Tuning a minibinder against a PadR family regulator

The target was an Actinomycetes protein containing the N-terminal domain of a PadR transcription regulator. The site was a mostly helical surface with adjoining strands and loops, rich in arginine, lysine, histidine and tyrosine.

Target sequence: MRKPQEPDRRDRDLPALAVLALLSTGPRHPYDIHRLLIETGKVFVTGLPRSLYHAVGKLEKSRFIEPVGTEREAGRPERTVYALTSAGRDEVRRRVHVLLATPTADSDITYAALSFIAVLSRQEAMTVLRSRVEALTASAEHLEADLDSASDVEPLLLIESEFEMTRLKAERAWMSDLMRRLESGRLEWLDVFADQDVTKPGRTHPRP

Starting binder, 73 residues: GEEEMSYAIDKAFRKYESTKYYSDDDDDDDEEKKEIKKQFDKAIDDYFLEFQETGDAESVAERLLAWADENLK

Predicted complex (target, then binder):
Amino acid sequence: MRKPQEPDRRDRDLPALAVLALLSTGPRHPYDIHRLLIETGKVFVTGLPRSLYHAVGKLEKSRFIEPVGTEREAGRPERTVYALTSAGRDEVRRRVHVLLATPTADSDITYAALSFIAVLSRQEAMTVLRSRVEALTASAEHLEADLDSASDVEPLLLIESEFEMTRLKAERAWMSDLMRRLESGRLEWLDVFADQDVTKPGRTHPRP
Amino acid sequence: GEEEMSYAIDKAFRKYESTKYYSDDDDDDDEEKKEIKKQFDKAIDDYFLEFQETGDAESVAERLLAWADENLK
């Protein structure tokens, strides 16, 4: 019987995930990725900027990214620009899928998976969110049964379990609502990571 | 400005990557490779922090590059 895929250390490498995800929108130099993470408040990626450079080295060795040019300007340093390979695009989708499907106590993992959810198709995201809601439901039921079995323990000694129950239920409710918003169209799905036609550099401003 | 720091970090990392001490495998137990990585990471952290605090990208970048030349052979 095949177990649900659990995140491994590679999947939880958040600097690498960020590199893969941001290169999905077009080729970039690693320092520009660093700047984007800072500007968008992605605090779950730590050790910047060095962690991004280490991630680039690993991802290039694994052939998930490749150099596509060197920026050269008079009086300016040479900088290597990287692009996502076809394998890299599959890998970022796989990692986001795994991280989103499997609830963990490490909230940075959840924030990263949500931050890069758009690398998935809308239908993939709906499938993964459903799996996550099911996992959260099972966890809450398990914790409730454990608490029922511990009725002779002083409540203060289990206070963190009360917090965890509240957290599980709140997350489940929020993820279920996210699914309803996506299903109804109240929250628009953006194909910003789609491969069909990536001809414009950078991002477009919604309005000035 | 930031272009000097960007160049220095990129070049320092490329120099590190070219040494025999570089490993892209987190499970590599070679103590000398671990020590050199630790030194590299500390240098990047220290120089980048100094750049953030002083804004003197040209001076900090030059010193980072000198550090890399001396320590990543």

In the starting model, the binder's first helix lay across target Tyr31, Tyr53 and Pro77, an acidic loop faced target Arg9, Lys58 and Lys61, and the second helix met target His34, Pro49, Arg50 and His54. All structures and outcomes here were computed, with no assay behind them. Each mutant was made from, and compared with, the best design so far, which I call the reference.

Binding was modelled for F48Y, and the substitution helped. At this spot in the second helix, tyrosine rested against target His34 and Pro49, just as phenylalanine had. Its hydroxyl may suit the polar histidine, although new contacts also appeared elsewhere, including a hydrogen bond from binder Ser6 to target Tyr53. This mutant became the reference.

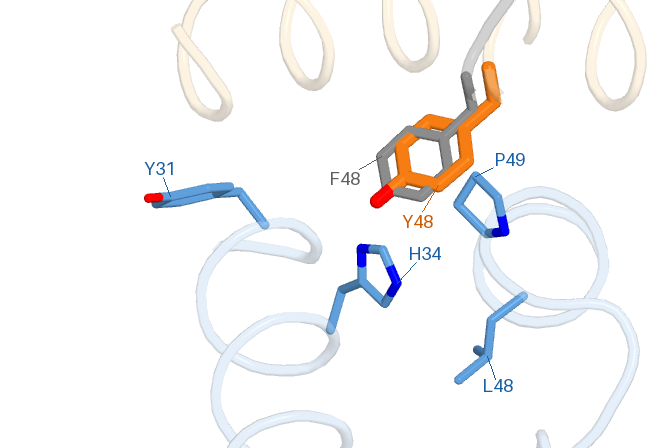
F48Y near target Tyr31, His34 and Pro49, with the old side chain gray, the new one orange and target residues blue. Dashes in these pictures mark polar contacts in a single prediction; the text follows the consensus of the predictions, so the two can differ.

With F13N, the binder was predicted to bind far worse. Phe13, in the binder's first helix, had lain against target Tyr53, His54 and Gly57, and the mutant could not be placed reliably on the target. A small polar amide probably could not replace that broad ring, so Phe13 stayed.

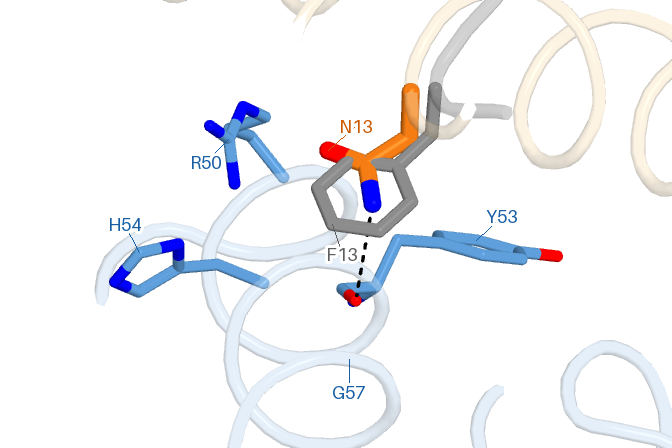
F13N with target Arg50, Tyr53, His54 and Gly57.

The computed verdict on E17K was an improved binder. Glu17 in the first helix had put a negative charge beside target Glu60. Lysine made only glancing contact with that residue, so relief of repulsion seems the likeliest explanation. The substitution was carried forward.

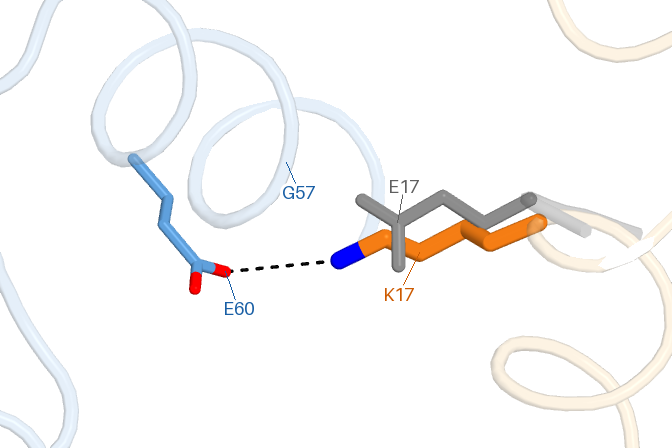
E17K beside target Gly57 and Glu60.

For the S6G mutant, predicted affinity improved. Binder Ser6 had touched target Tyr31 and hydrogen bonded to Tyr53, whereas glycine hardly reached either. Glycine usually costs helix stability, but here losing the side chain may have let the first helix settle more comfortably against the two rings. Gly6 joined the reference.

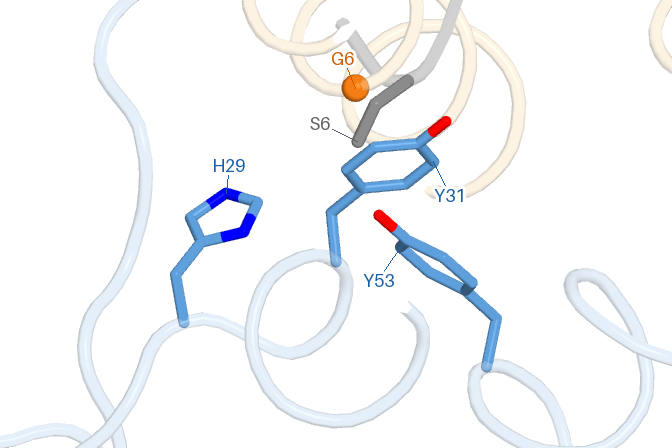
S6G with target His29, Tyr31 and Tyr53.

Binding was computed for K11I, which neither helped nor hurt. Lys11 in the first helix had no stable partner on the target, while isoleucine leaned on target Pro77. That nonpolar contact was apparently not enough by itself, and the reference was unchanged.

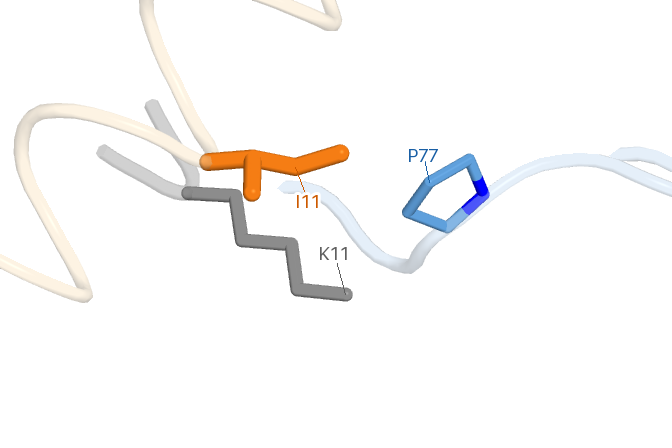
K11I beside target Pro77.

With K11I+R14E+K37R+D69K, the binder was expected to bind better. Ile11 now met target Pro77 and Arg79. Binder Arg14 had hydrogen bonded to target Thr80 and the Glu78 backbone, whereas Glu14 bonded to both the side chain and backbone of Thr80. An acid plausibly suits this arginine-rich stretch. In the second helix, Arg37 kept the contact with target His54 without the lysine's close approach to target Arg50, while position 69 in the third helix stayed out of contact. Binder Asp10 also gained hydrogen bonds to target His29 and the Tyr31 backbone. No single substitution can take the credit, and all four entered the reference.

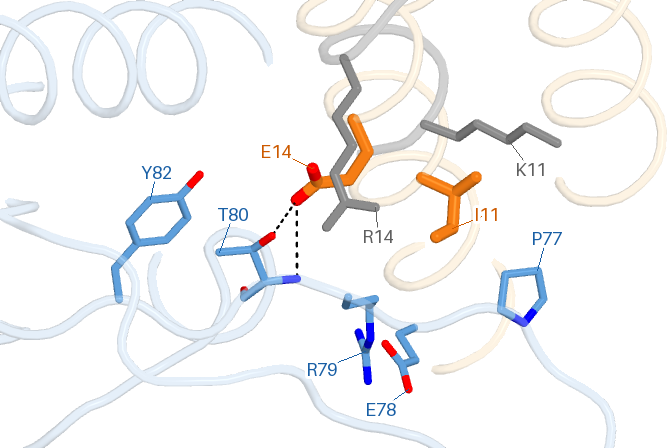
R14E and K11I with target Pro77, Glu78, Arg79, Thr80 and Tyr82.

On Y22R, the predicted verdict was an impaired binder. Tyr22 in the binder's loop had only grazed target Gly57, and arginine found no lasting partner. The salt bridge to target Lys61 passed from binder Asp24 to Asp26, so the cost may have come from a rearranged loop. Tyr22 was retained.

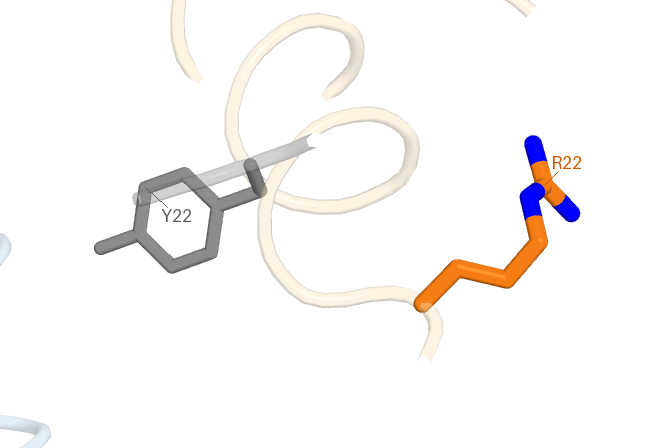
Y22R with the old binder laid onto the new pose and no target residue near enough to draw.

For F13Y, modelled affinity held steady. Binder Phe13 had been contacting target Tyr53 and Val56. Tyrosine kept the former, lost the latter and hydrogen bonded to the backbone of target Gly57. Either aromatic ring seemed to serve, and the reference kept phenylalanine.

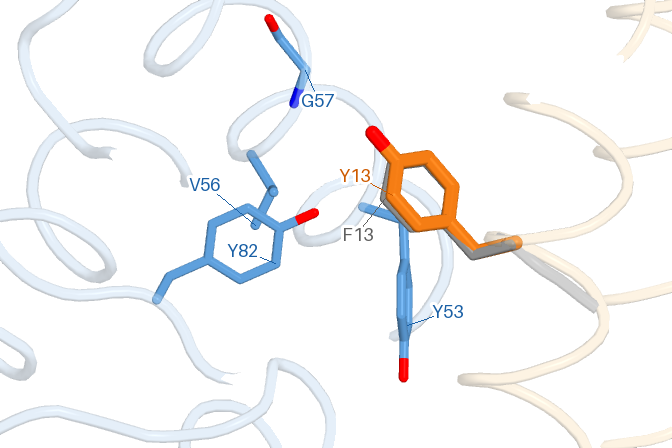
F13Y with target Tyr53, Val56, Gly57 and Tyr82.

Binding was modelled for F13G, which hurt it badly. Glycine gave up target Val56 and scarcely reached Tyr53, presumably leaving uncovered the surface that the ring had buried. The mutant was dropped.

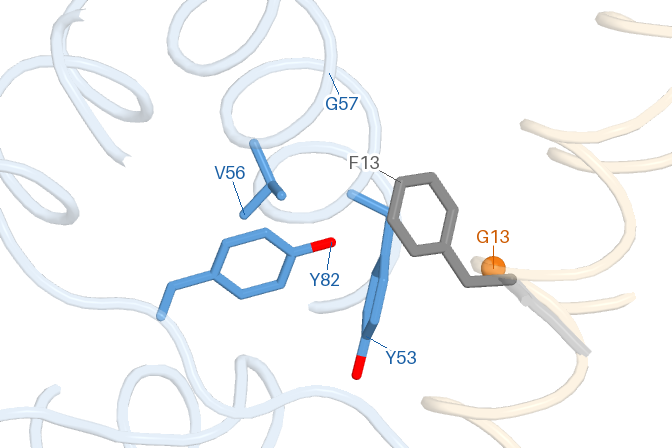
F13G near target Tyr53, Val56, Gly57 and Tyr82.

With Y16Q, the binder was predicted to bind much worse. Tyr16 in the first helix had only brushed target His54, and glutamine made no consistent contact. Binder Asp24 lost its salt bridge to target Lys61, but the contacts do not really explain so large a drop. Tyr16 stayed.

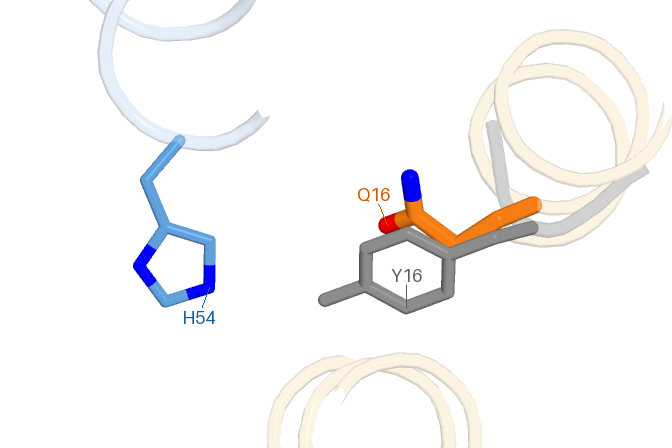
Y16Q beside target His54.

The computed verdict on I11A+K17L+F40L+Y48A was a severely impaired binder, with no trustworthy bound structure. In the reference, Ile11 had contacted target Pro77 and Arg79, and Lys17 had by then formed a salt bridge to target Glu60 and a hydrogen bond to Tyr82. Binder Phe40 had rested on target His54, while binder Tyr48 met target Pro49 and hydrogen bonded to His34. Losing packing and polar partners together was probably too much, though the blame cannot be divided. None was kept.

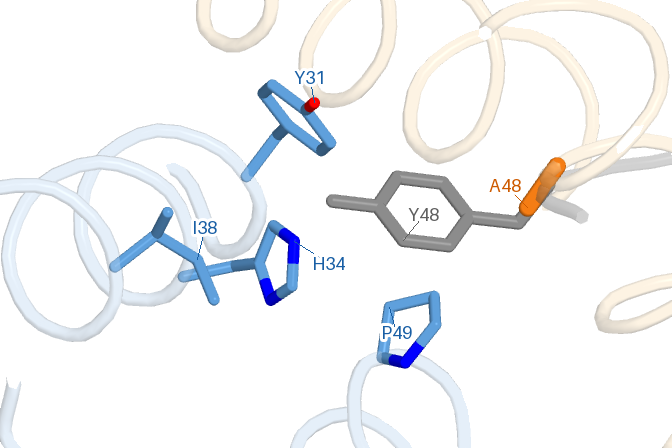
Y48A, with the mutant laid onto the earlier design's pose, near target Tyr31, His34, Ile38 and Pro49.

For G6W, predicted affinity declined sharply. Tryptophan reached target Tyr31, His34, Pro49 and Tyr53, where glycine had touched very little. However, neighboring binder Tyr7 lost its hold on target Arg76, Pro77 and Arg79. The bulky ring may have wedged the first helix out of position, so Gly6 remained.

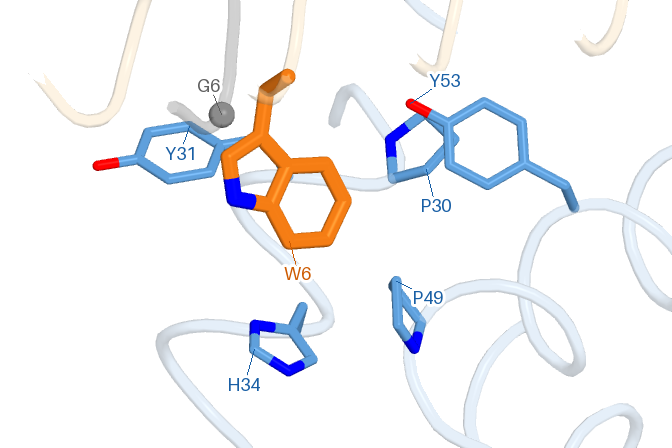
G6W among target Pro30, Tyr31, His34, Pro49 and Tyr53.

Binding was computed for E3Q+F13M+D24L+D41E, which hurt it greatly. Binder position 3 had no regular partner before or after. Met13 kept target Tyr53 but lost Val56, Leu24 lay against target Gly57, Lys58 and Lys61 without aspartate's salt bridge, and Glu41 kept target Arg50 but lost the hydrogen bond to His54. Any of these losses could have mattered, and the set was discarded.

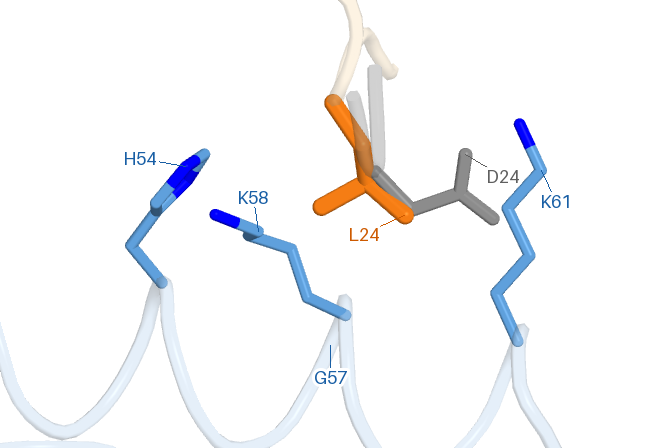
D24L with target His54, Gly57, Lys58 and Lys61.

With E2F, the binder was expected to bind worse. Glu2, at the start of the first helix, had both touched and hydrogen bonded to target Tyr31. Phenylalanine preserved only the packing, and binder Tyr48 also lost its hydrogen bond to target His34. The polar contacts seemed worth more than an added ring, and Glu2 stayed.

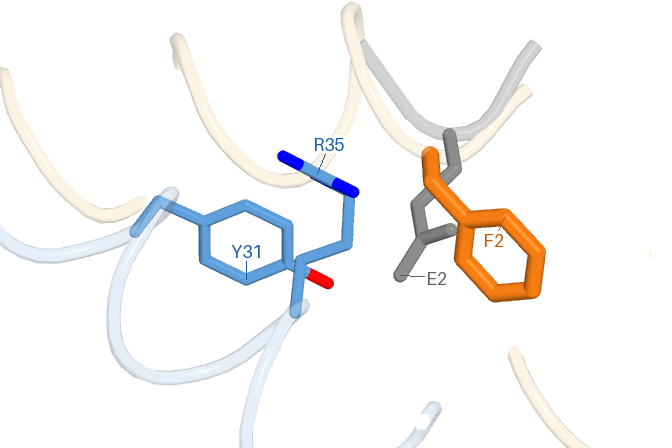
E2F near target Tyr31 and Arg35.

On F13V, the modelled verdict was a greatly impaired binder. Valine touched target Tyr53 but no longer Val56, and binder Phe40 came away from target His54. Being nonpolar was apparently insufficient, perhaps because valine lacks a ring's reach and is also a poorer helix former. The reference stood.

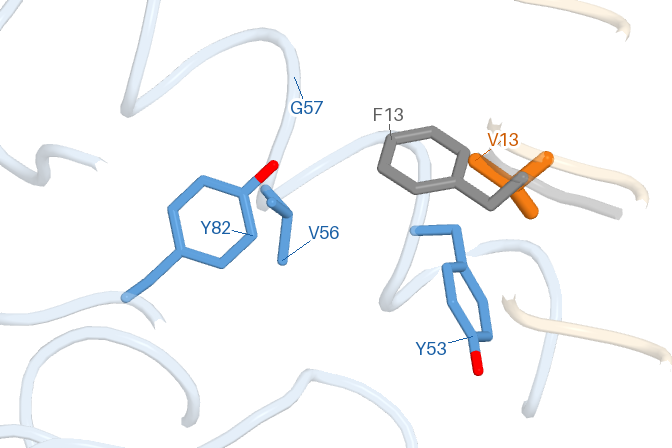
F13V beside target Tyr53, Val56, Gly57 and Tyr82.

For D10E, computed affinity declined. Asp10 in the first helix had hydrogen bonded to target His29, Tyr53 and the Tyr31 backbone, and formed a salt bridge with Arg79. Glutamate merely rested against target Tyr53 and Arg79. The charge was the same, but one extra methylene probably pushed the carboxylate out of that network. Asp10 was retained.

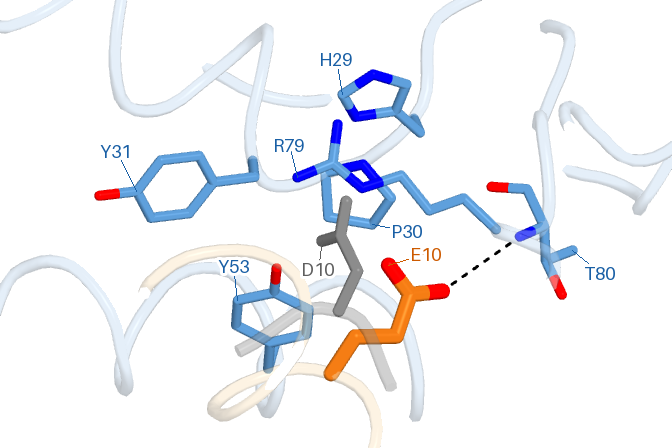
D10E with target His29, Tyr31, Tyr53, Arg79 and Thr80.

Binding was modelled for R37S, and the substitution hurt. Arg37 in the second helix had lain against target His54, which serine seemed too short to reach. The salt bridge from binder Asp27 to target Arg9 also disappeared. The mutant was not kept.

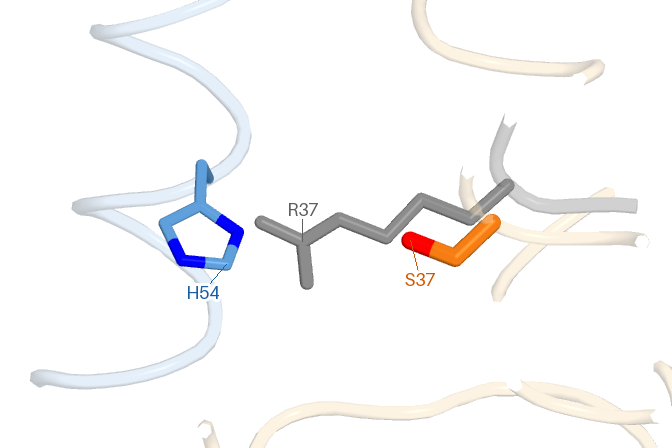
R37S beside target His54.

The best design overall carried S6G+K11I+R14E+E17K+K37R+F48Y+D69K. It was predicted to bind far better than the start, with a confidently modelled interface.

Final sequence: GEEEMGYAIDIAFEKYKSTKYYSDDDDDDDEEKKEIRKQFDKAIDDYYLEFQETGDAESVAERLLAWAKENLK

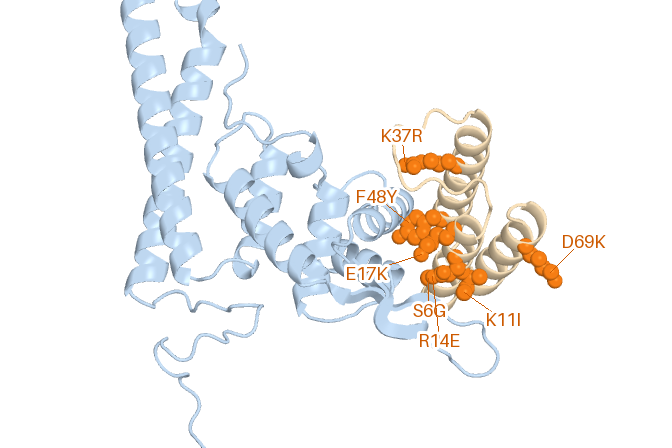
The whole final complex, with the target pale blue, the binder pale orange and side chains that differ from the start as orange spheres.

In the binder's first helix, the predictions favored an aromatic ring at position 13 against target Tyr53, aspartate at 10 for the polar network around target His29 and Arg79, and glycine at 6. They also preferred glutamate at 2 by target Tyr31 and lysine at 17 opposite target Glu60. Binder Ile11 and Glu14 fitted along target Pro77 to Thr80, though their benefit was seen only within a group of substitutions.

In the second helix, the predictions favored tyrosine at 48 by target His34 and a long side chain such as arginine at 37 by target His54. Binder Phe40, Asp41, Ile44 and Asp45 covered target Pro49, Arg50 and His54, and the loop aspartates at 24, 26 and 27 paired with target Lys61, Lys58 and Arg9, although none of these was changed alone. The things to avoid, by these models, were a small side chain at binder position 13, bulk at 6, a longer acid at 10, negative charge at 17, and assuming that Tyr16 and Tyr22 were free to change because they made so little contact.